# Tuning a minibinder against an AbiEii/AbiGii toxin family protein

The target is a nucleotidyl transferase AbiEii/AbiGii toxin family protein from unclassified Betaproteobacteria.

Target sequence: MFYLELFHALEREQVRYLIVGGVAVNLLGAERMTMDIDLMVSLDAGNLEKFLRVARDLQLKPAVLPVTLEQFCDAATVDAWVRDKHMLAFQLRGTAADAPSVDILVRPVVPFEEAYGRHKRILVGDVTVSVAAPQDIITLKSRTGRQIDQSDIRALHRLDELKSRKRDD

Starting binder: PPTFSFKSSSNPRSVARRILASFDFDDDDDDDDLDEFFDVLVFIVRIFFKENKNGDTFKIQILD

Predicted starting complex, target first:
């Protein structure tokens, strides 16, 4: 289970991260949906080393740009990506054809340390996850134009409600 | 802190609403902020339910 392995590894390696959103994606026109998650990760050298160790262990690779994990460690390179390419997220994906993506927000408008000071911790099953506070999620959505809900989680909720006209009782 | 148990077949929105209700947010929190946080909770629940379809019971607990 990819997401359970991801969060278990992040917690085991003591990576400082925040869940800030995600996107549900229909795969191949079937009812099967993949979930692409949005994270903030502290980019200090120590935390970044821990994160990249997790990424390599899970065989996550840059998905959209022909870049390397080592380049993501170089602040000047990342700054250039933001300025020259208007990069909003560093996208990682596993090797499976239907693998979900893990999107790391690049230079988010909320500084990581401030958002991390407000985060919420939630135990789900046997895994604890760190989630950004409501104030920070809405700031990230409104300031970046970030489509935390751009595949439109509200539209997915509306589709789920329309499915209820299927007689389940 | 309270611990909730849900089957993985539960409706993710209903689960997320129970989780949201267990947070002690101040009156200063905007309703729009809580709506966005609710959507993230629904997404988290969907992730774990999708990856665990054996009808297993999930514990969910707010920490701190």
């Amino acid at each position: 289970m990819f997401y359970l392995e991801l969060f278990h590894a992040l917690e085991r390696e003591q990576v400082r991260y925040l869940i800030v959103g995600g996107v549900a994606v229909n795969l191949l026109g079937a009812e099967r949906m993949t979930m692409d998650i949005d994270l903030m990760v502290s980019l200090d050298a120590g935390n970044l080393e821990k994160f990249l160790r997790v990424a390599r262990d899970l065989q996550l690779k840059p998905a959209v740009l022909p870049v390397t994990l080592e380049q993501f460690c170089d602040a000047a390179t990342v700054d250039a990506w933001v300025r020259d390419k208007h990069m909003l997220a560093f996208q990682l994906r596993g090797t499976a054809a239907d693998a979900p993506s893990v999107d790391i927000l690049v230079r988010p408008v909320v500084p990581f340390e401030e958002a991390y000071g407000r985060h919420k911790r939630i135990l789900v099953g046997d895994v604890t996850v760190s989630v950004a506070a409501p104030q920070d999620i809405i700031t990230l959505k409104s300031r970046t134009g970030r489509q935390i809900d751009q595949s439109d989680i509200r539209a997915l909720h509306r589709l789920d409600e329309l499915k209820s006209r299927k007689r389940d009782d | 802190p309270p611990t909730f148990s849900f089957k993985s077949s539960s409706n993710p929105r209903s689960v997320a609403r129970r989780i949201l209700a267990s947070f002690d947010f101040d009156d200063d929190d905007d309703d729009d902020d809580l709506d966005e946080f609710f959507d993230v909770l629904v997404f988290i629940v969907r992730i774990f339910f999708k990856e665990n379809k054996n009808g297993d019971t999930f514990k969910i607990q707010i920490l701190d």

All structures and binding effects here are computed estimates that only experiments could confirm.

## Asp33Arg + Phe37Ala + Val40Arg + Asn52Ile

Is this mutant's predicted binding stronger or weaker? Much weaker, with no reliable placement on the target. The binder's second helix originally rests Asp33 and Phe37 against target Pro134, and Val40 against target Ile137, while Asn52 has no steady partner. Removing a ring and adding positive charges probably suits this greasy patch poorly, though no single change can be blamed.

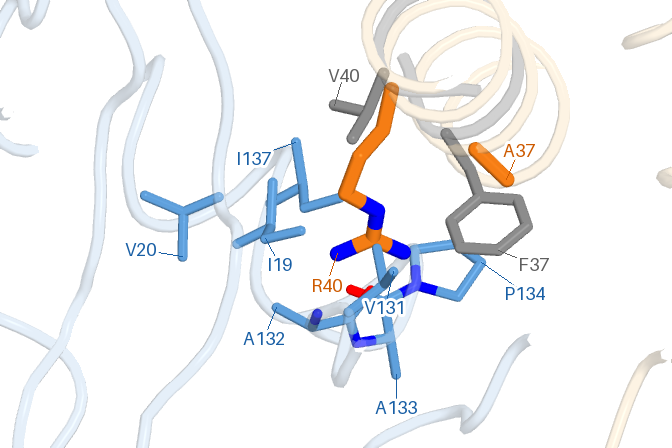
Val40Arg and Phe37Ala, overlaid on the earlier pose near target Pro134 and Ile137, with old side chains gray, new ones orange and target residues blue. Throughout, dashed lines are the polar contacts of just the one model drawn; the text follows the consensus of the predictions, so the two can differ.

## Phe48Ser

Hypothetically, would Phe48Ser make binding worse or better? Worse, the prediction says, and the binder's position becomes uncertain. Phe48 nestles among target Leu4, Val124, Val127 and Val129, a hydrophobic cluster that small, polar serine presumably cannot fill.

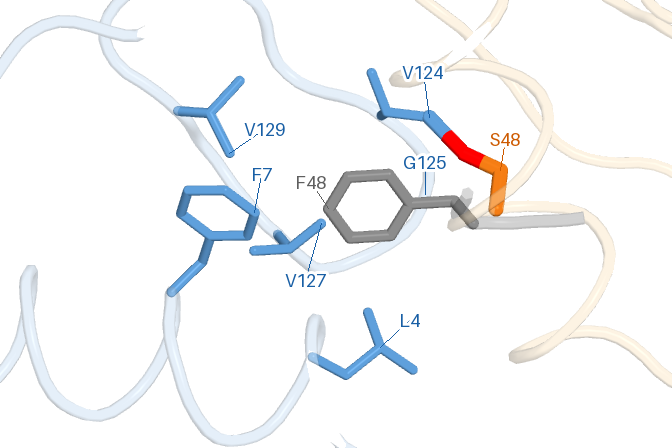
Phe48Ser beside target Leu4, Val124, Val127 and Val129.

## Phe23Ile

If the Phe23Ile mutant were made, would it lose grip? No, its computed grip stays about the same. The binder's loop residue Phe23 lies against target Lys120 and Ile122, whereas isoleucine only grazes Lys120. The ring seems dispensable, but the starting design remains the best so far.

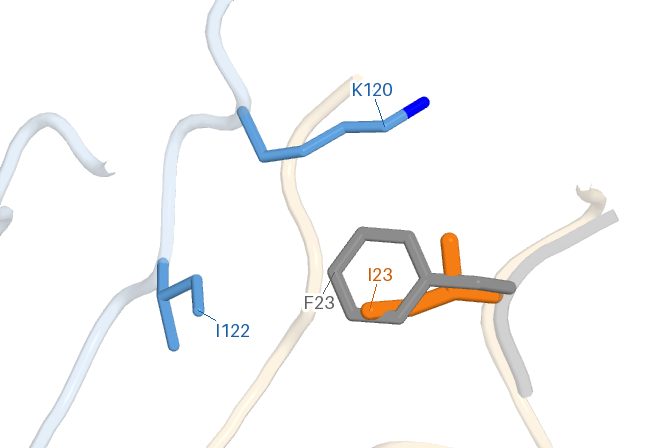
Phe23Ile beside target Lys120 and Ile122.

## Ile60Lys

Would you expect Ile60Lys to loosen the binder's hold? Yes, the predicted hold loosens sharply, leaving no dependable pose. Ile60 touches target Val124 from a binder strand that pairs with the target's backbone. Lysine probably brings charge into a seam that needs to stay nonpolar.

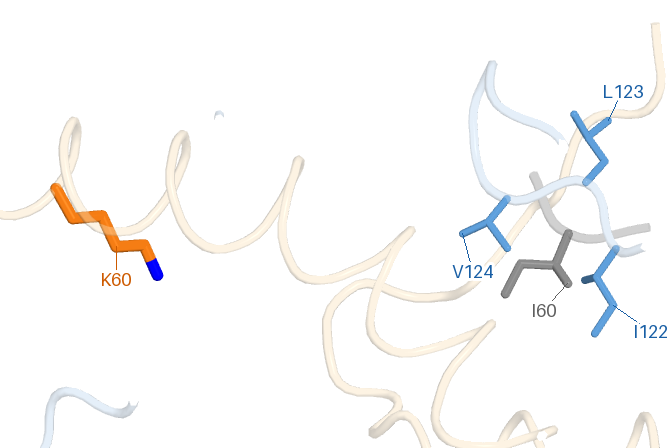
Ile60Lys, overlaid on the earlier pose near target Ile122, Leu123 and Val124.

## Ile62Val

Does Ile62Val damage the interface? No, it is predicted to benefit binding. On that same binder strand, Ile62 leans on target Ile122, while the shorter valine just brushes target Arg121. The contacts don't explain the gain, but this mutant becomes the best design so far.

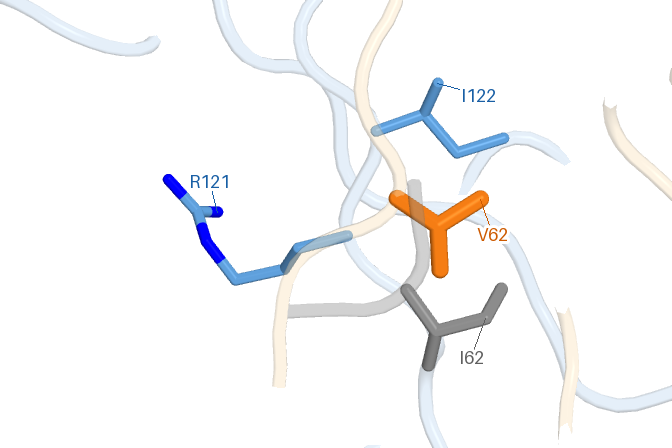
Ile62Val beside target Arg121 and Ile122.

## Asp33Ala

How does Asp33Ala affect binding? Favourably: computed binding improves, and the change is kept alongside Val62. Alanine retains the contacts with target Pro134 and Ile138, and binder Phe37 now reaches target Val131. Removing a charge from this nonpolar surface probably helps, as may alanine's liking for helices.

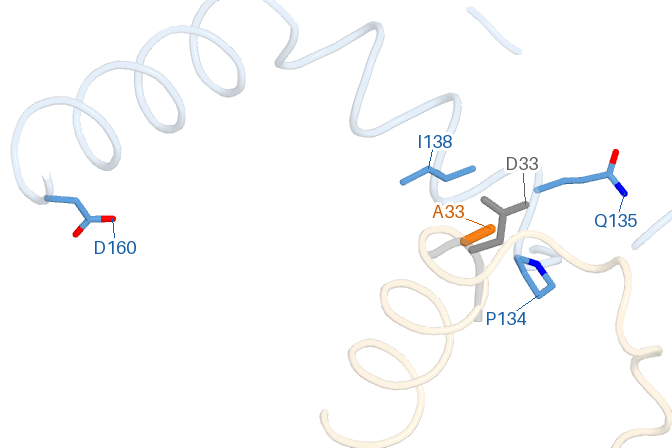
Asp33Ala beside target Pro134 and Ile138.

## Phe25Val + Asp32Glu + Phe43Arg + Gln61Lys

Stronger or weaker for this mutant? Weaker, by prediction. Binder position 25 lets go of target Lys120 and Pro134. Arg43 hydrogen-bonds to the backbone of target Asp36 but gives up the ring's contacts with Gly22, Val23 and Met35. Glu32 moves closer to target Ile138, and Lys61 preserves the strand pairing. The lost aromatic packing is a plausible cause.

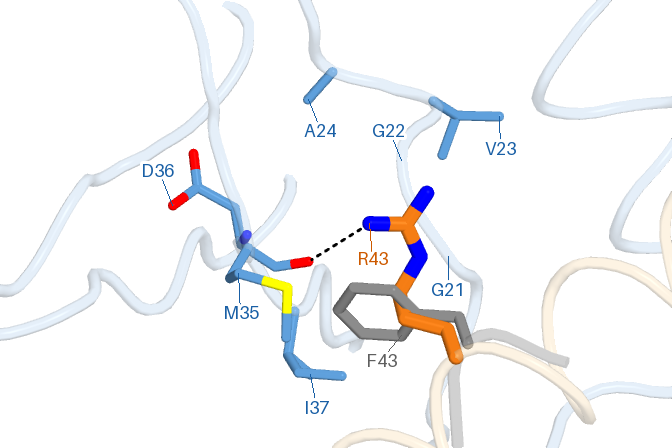
Phe43Arg beside target Gly22, Val23, Met35, Asp36 and Ile37.

## Asp32Ser + Ile47Leu + Lys59Leu + Leu63Glu

Would these changes make the binder worse or better? Far worse in the model, which finds no convincing arrangement. Previously, Asp32 skimmed target Ile138, Ile47 met Tyr3 and Met35, and Lys59 paired with the backbone of Gly125. Leu63 lay against target Arg121, Leu123 and Thr128, where glutamate may fit badly, but the effects cannot be separated.

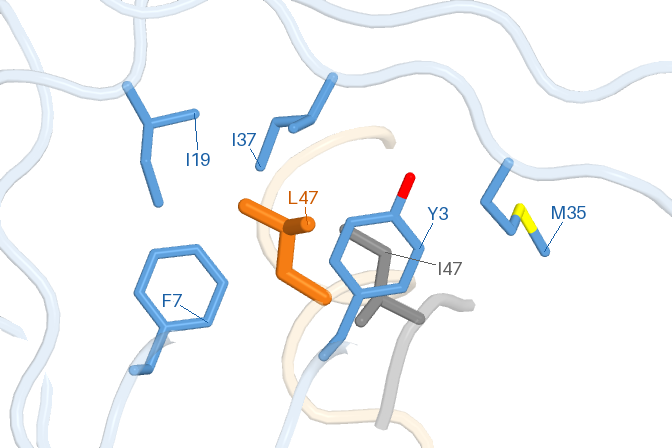
Ile47Leu, overlaid on the earlier pose near target Tyr3, Met35 and Ile37.

## Phe23Gly + Leu34Ala + Phe37Met + Glu51Ile

Would this mutant lose grip on the target? Yes, its predicted grip loosens greatly, and no trustworthy pose remains. The first three changes thin the binder's hydrophobic cover over target Lys120, Ile122 and Pro134. Isoleucine also cannot replace Glu51's hydrogen bonds to the backbone of target Phe2, Tyr3 and Leu4. These losses may add up.

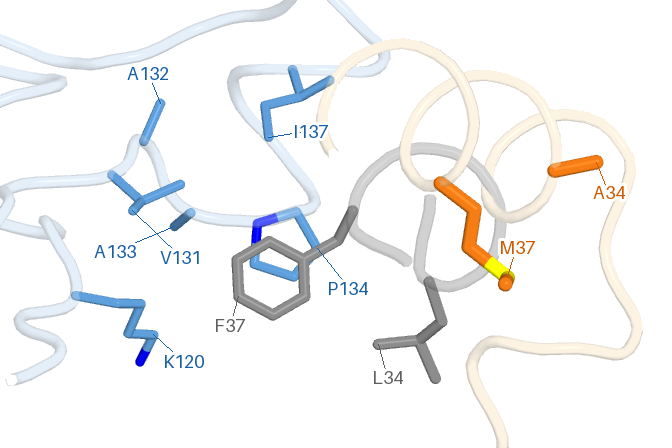
Phe37Met and Leu34Ala, overlaid on the earlier pose near target Lys120, Val131 and Pro134.

## Lys50Arg

Should Lys50Arg loosen the hold? No, the modelled hold is essentially unchanged, and the change is not kept. Both long, positive side chains lie along target Met33 and Met35. Arginine adds a hydrogen bond to the Met33 backbone, to no evident benefit.

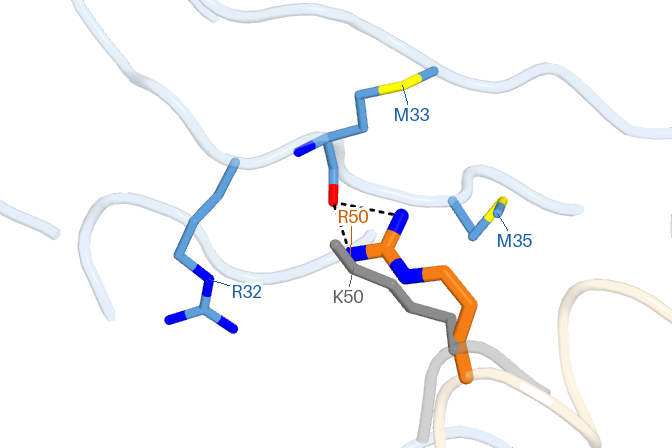
Lys50Arg beside target Arg32, Met33 and Met35.

## Phe48Gly

Can we tell whether Phe48Gly harms the interface? Yes, binding is predicted to suffer badly. Of the target cluster that held the ring, glycine only grazes Val124, and the whole binder shifts. As with serine, the likely problem is an unfilled hydrophobic site, and glycine may also weaken the helix.

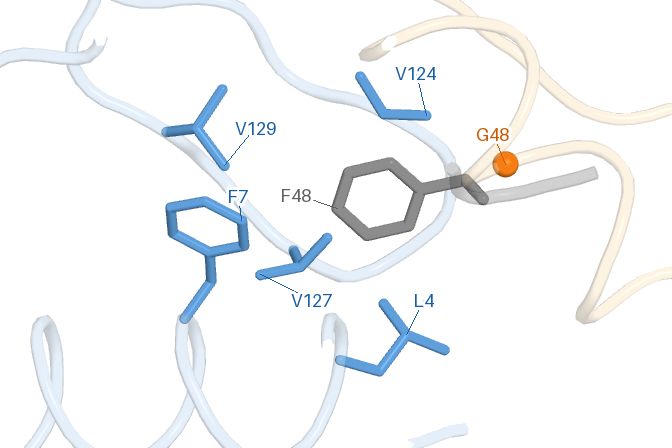
Phe48Gly beside target Leu4, Val124, Val127 and Val129.

## Val40Leu + Arg46Leu + Ile60Gln + Asp64Glu

What do these changes do to binding? They are strongly unfavourable in the prediction, leaving the binder's placement unresolved. Leucine may crowd target Ile137 where Val40 fitted, and glutamine, like lysine earlier, makes position 60 polar beside target Val124. Binder Arg46 and Asp64 had only glancing contacts. No culprit is isolated.

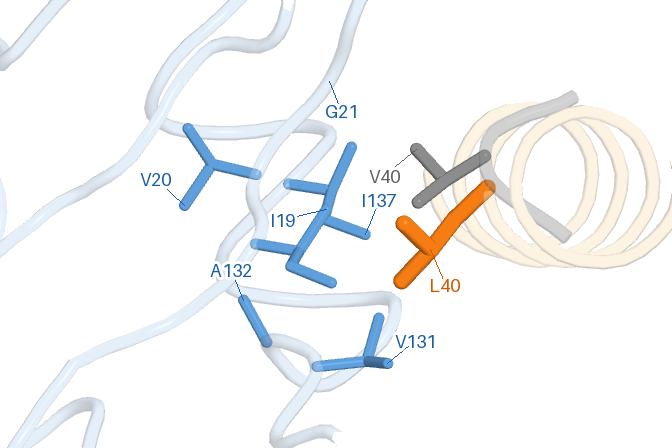
Val40Leu, overlaid on the earlier pose near target Ile19, Val131 and Ile137.

## Ala33Gly + Leu41Ile + Arg46His + Lys50Tyr

Which word fits this mutant, stronger or weaker? Weaker is the prediction. Tyr50 extends its position's reach to target Arg32, while Ile41 and His46 stay marginal. Gly33, however, largely withdraws from target Pro134 and Ile138, and binder Phe48 loses target Val129. A flexible glycine in the helix may contribute.

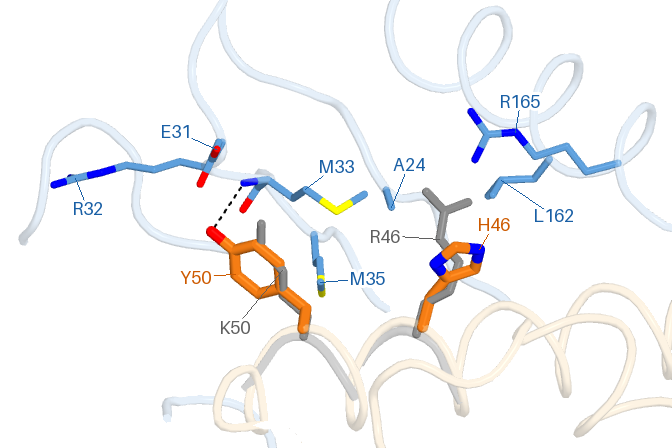
Lys50Tyr and Arg46His beside target Arg32, Met33 and Met35.

## Asp29Glu + Glu36Ala + Phe43Met + Glu51Ala

Would this combination bind worse or better? Neither, by computation, so it is set aside. The binder loses Glu36's salt bridge to target Lys141 and Glu51's hydrogen bonds to the target backbone. Meanwhile, Glu29 brushes target Pro134 and Met43 settles against Gly21, Gly22 and Ile37. Either those polar links matter little or the new packing compensates.

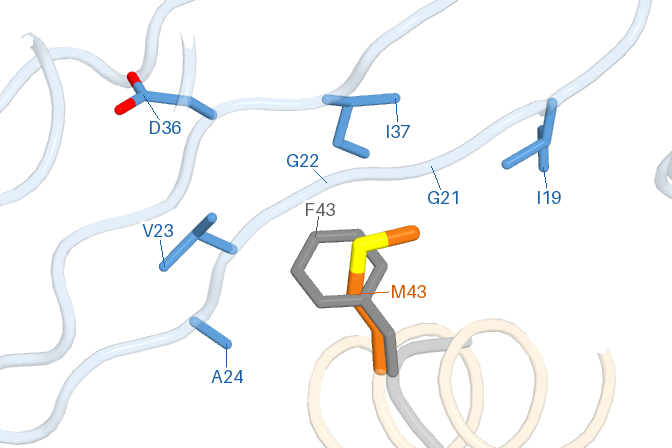
Phe43Met beside target Gly21, Gly22 and Ile37.

## Leu41Met

Would a Leu41Met mutant lose grip? No, its expected grip is about equal. Leucine hardly reaches target Ile122, whereas methionine meets both Ile122 and Val131. Binder Phe48 loses target Val129, though, perhaps cancelling the gain. Leu41 stays.

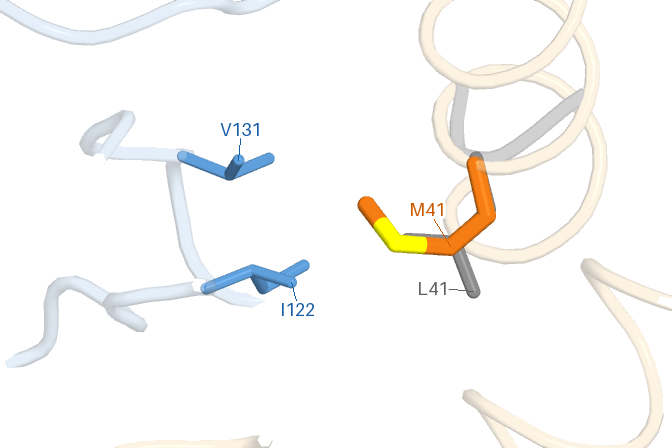
Leu41Met beside target Ile122 and Val131.

## Phe43Met + Phe58Ile + Gln61Glu + Asp64Asn

Would you expect this set to loosen the hold? No, the predicted hold tightens, making this the best design so far. Met43 shifts toward target Gly21 and Ala24, and binder Ile47 and Phe48 gain target Ile37 and Tyr3, respectively. Ile58 keeps its contact with target Val124, and Glu61 stays paired with Leu123. Where Asp64 only grazed target Arg121, Asn64 hydrogen-bonds to the backbone of His119 and Arg121, perhaps securing the strand's end. The credit belongs to the set.

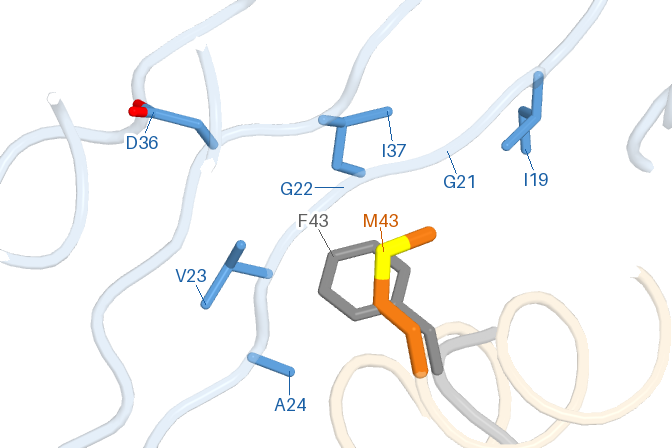
Phe43Met beside target Gly21, Gly22 and Ala24.

## Val62Trp

Does Val62Trp hurt the interface? Yes, modelled binding suffers. Tryptophan reaches target Ile122, which valine did not, but binder Phe23 loses that same residue and Glu61 loses packing against target Leu123. The bulky ring may displace its neighbours, consistent with valine's earlier advantage over isoleucine.

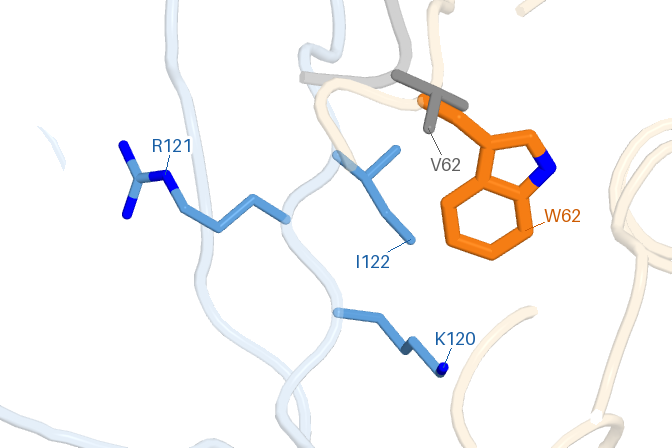
Val62Trp beside target Lys120, Arg121 and Ile122.

## Arg17Glu

How would you characterise Arg17Glu's effect on binding? Very unfavourable, according to the prediction, with no credible pose. Arg17 sits in the binder's first helix without a steady target partner, so contacts offer no explanation. Reversing its charge might destabilise this already aspartate-rich binder.

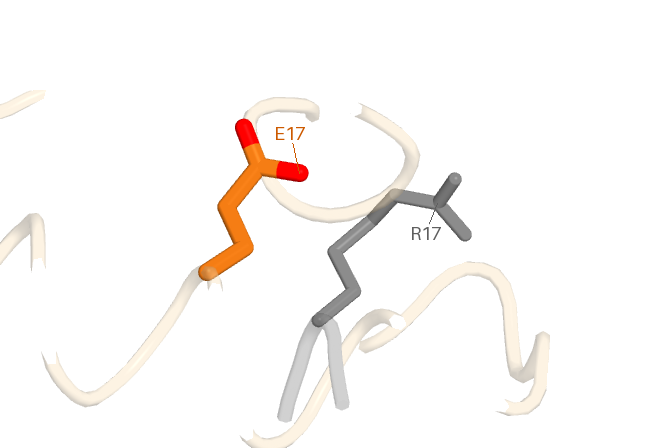
Arg17Glu, overlaid on the earlier pose, with no target residue close enough to draw.

## The final design and what this target wants

The best design overall carries Asp33Ala + Phe43Met + Phe58Ile + Gln61Glu + Ile62Val + Asp64Asn. It is predicted to bind far better than the start, with a confidently modelled interface.

Final binder: PPTFSFKSSSNPRSVARRILASFDFDDDDDDDALDEFFDVLVMIVRIFFKENKNGDTIKIEVLN

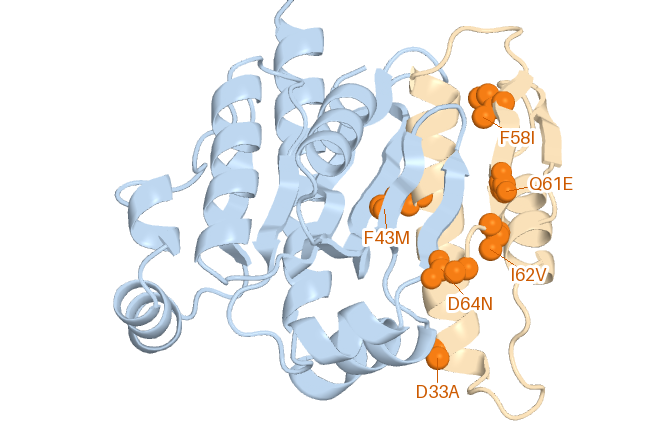
The final complex, with the target pale blue, the binder pale orange and side chains that differ from the start as orange spheres.

The predictions favor a hydrophobic helix face with a paired strand beside it. On the binder's helix, position 48 wants a large nonpolar side chain against target Leu4, Val124 and Val129, and position 33 prefers alanine to aspartate beside Pro134 and Ile138. Binder Phe37, Val40, Met43, Ile44 and Ile47 complete that face, though none was tested alone.

The strand pairs with target Arg121, Leu123 and Gly125. It fares best with nonpolar isoleucine at binder position 60 and compact valine at 62, with Asn64 adding hydrogen bonds at the end. Binder positions 23, 41 and 50 tolerate similar side chains.

The predictions argue against tiny residues at 48, charge at 60, bulk at 62 and a charge reversal at 17, even though that last position lies outside the interface.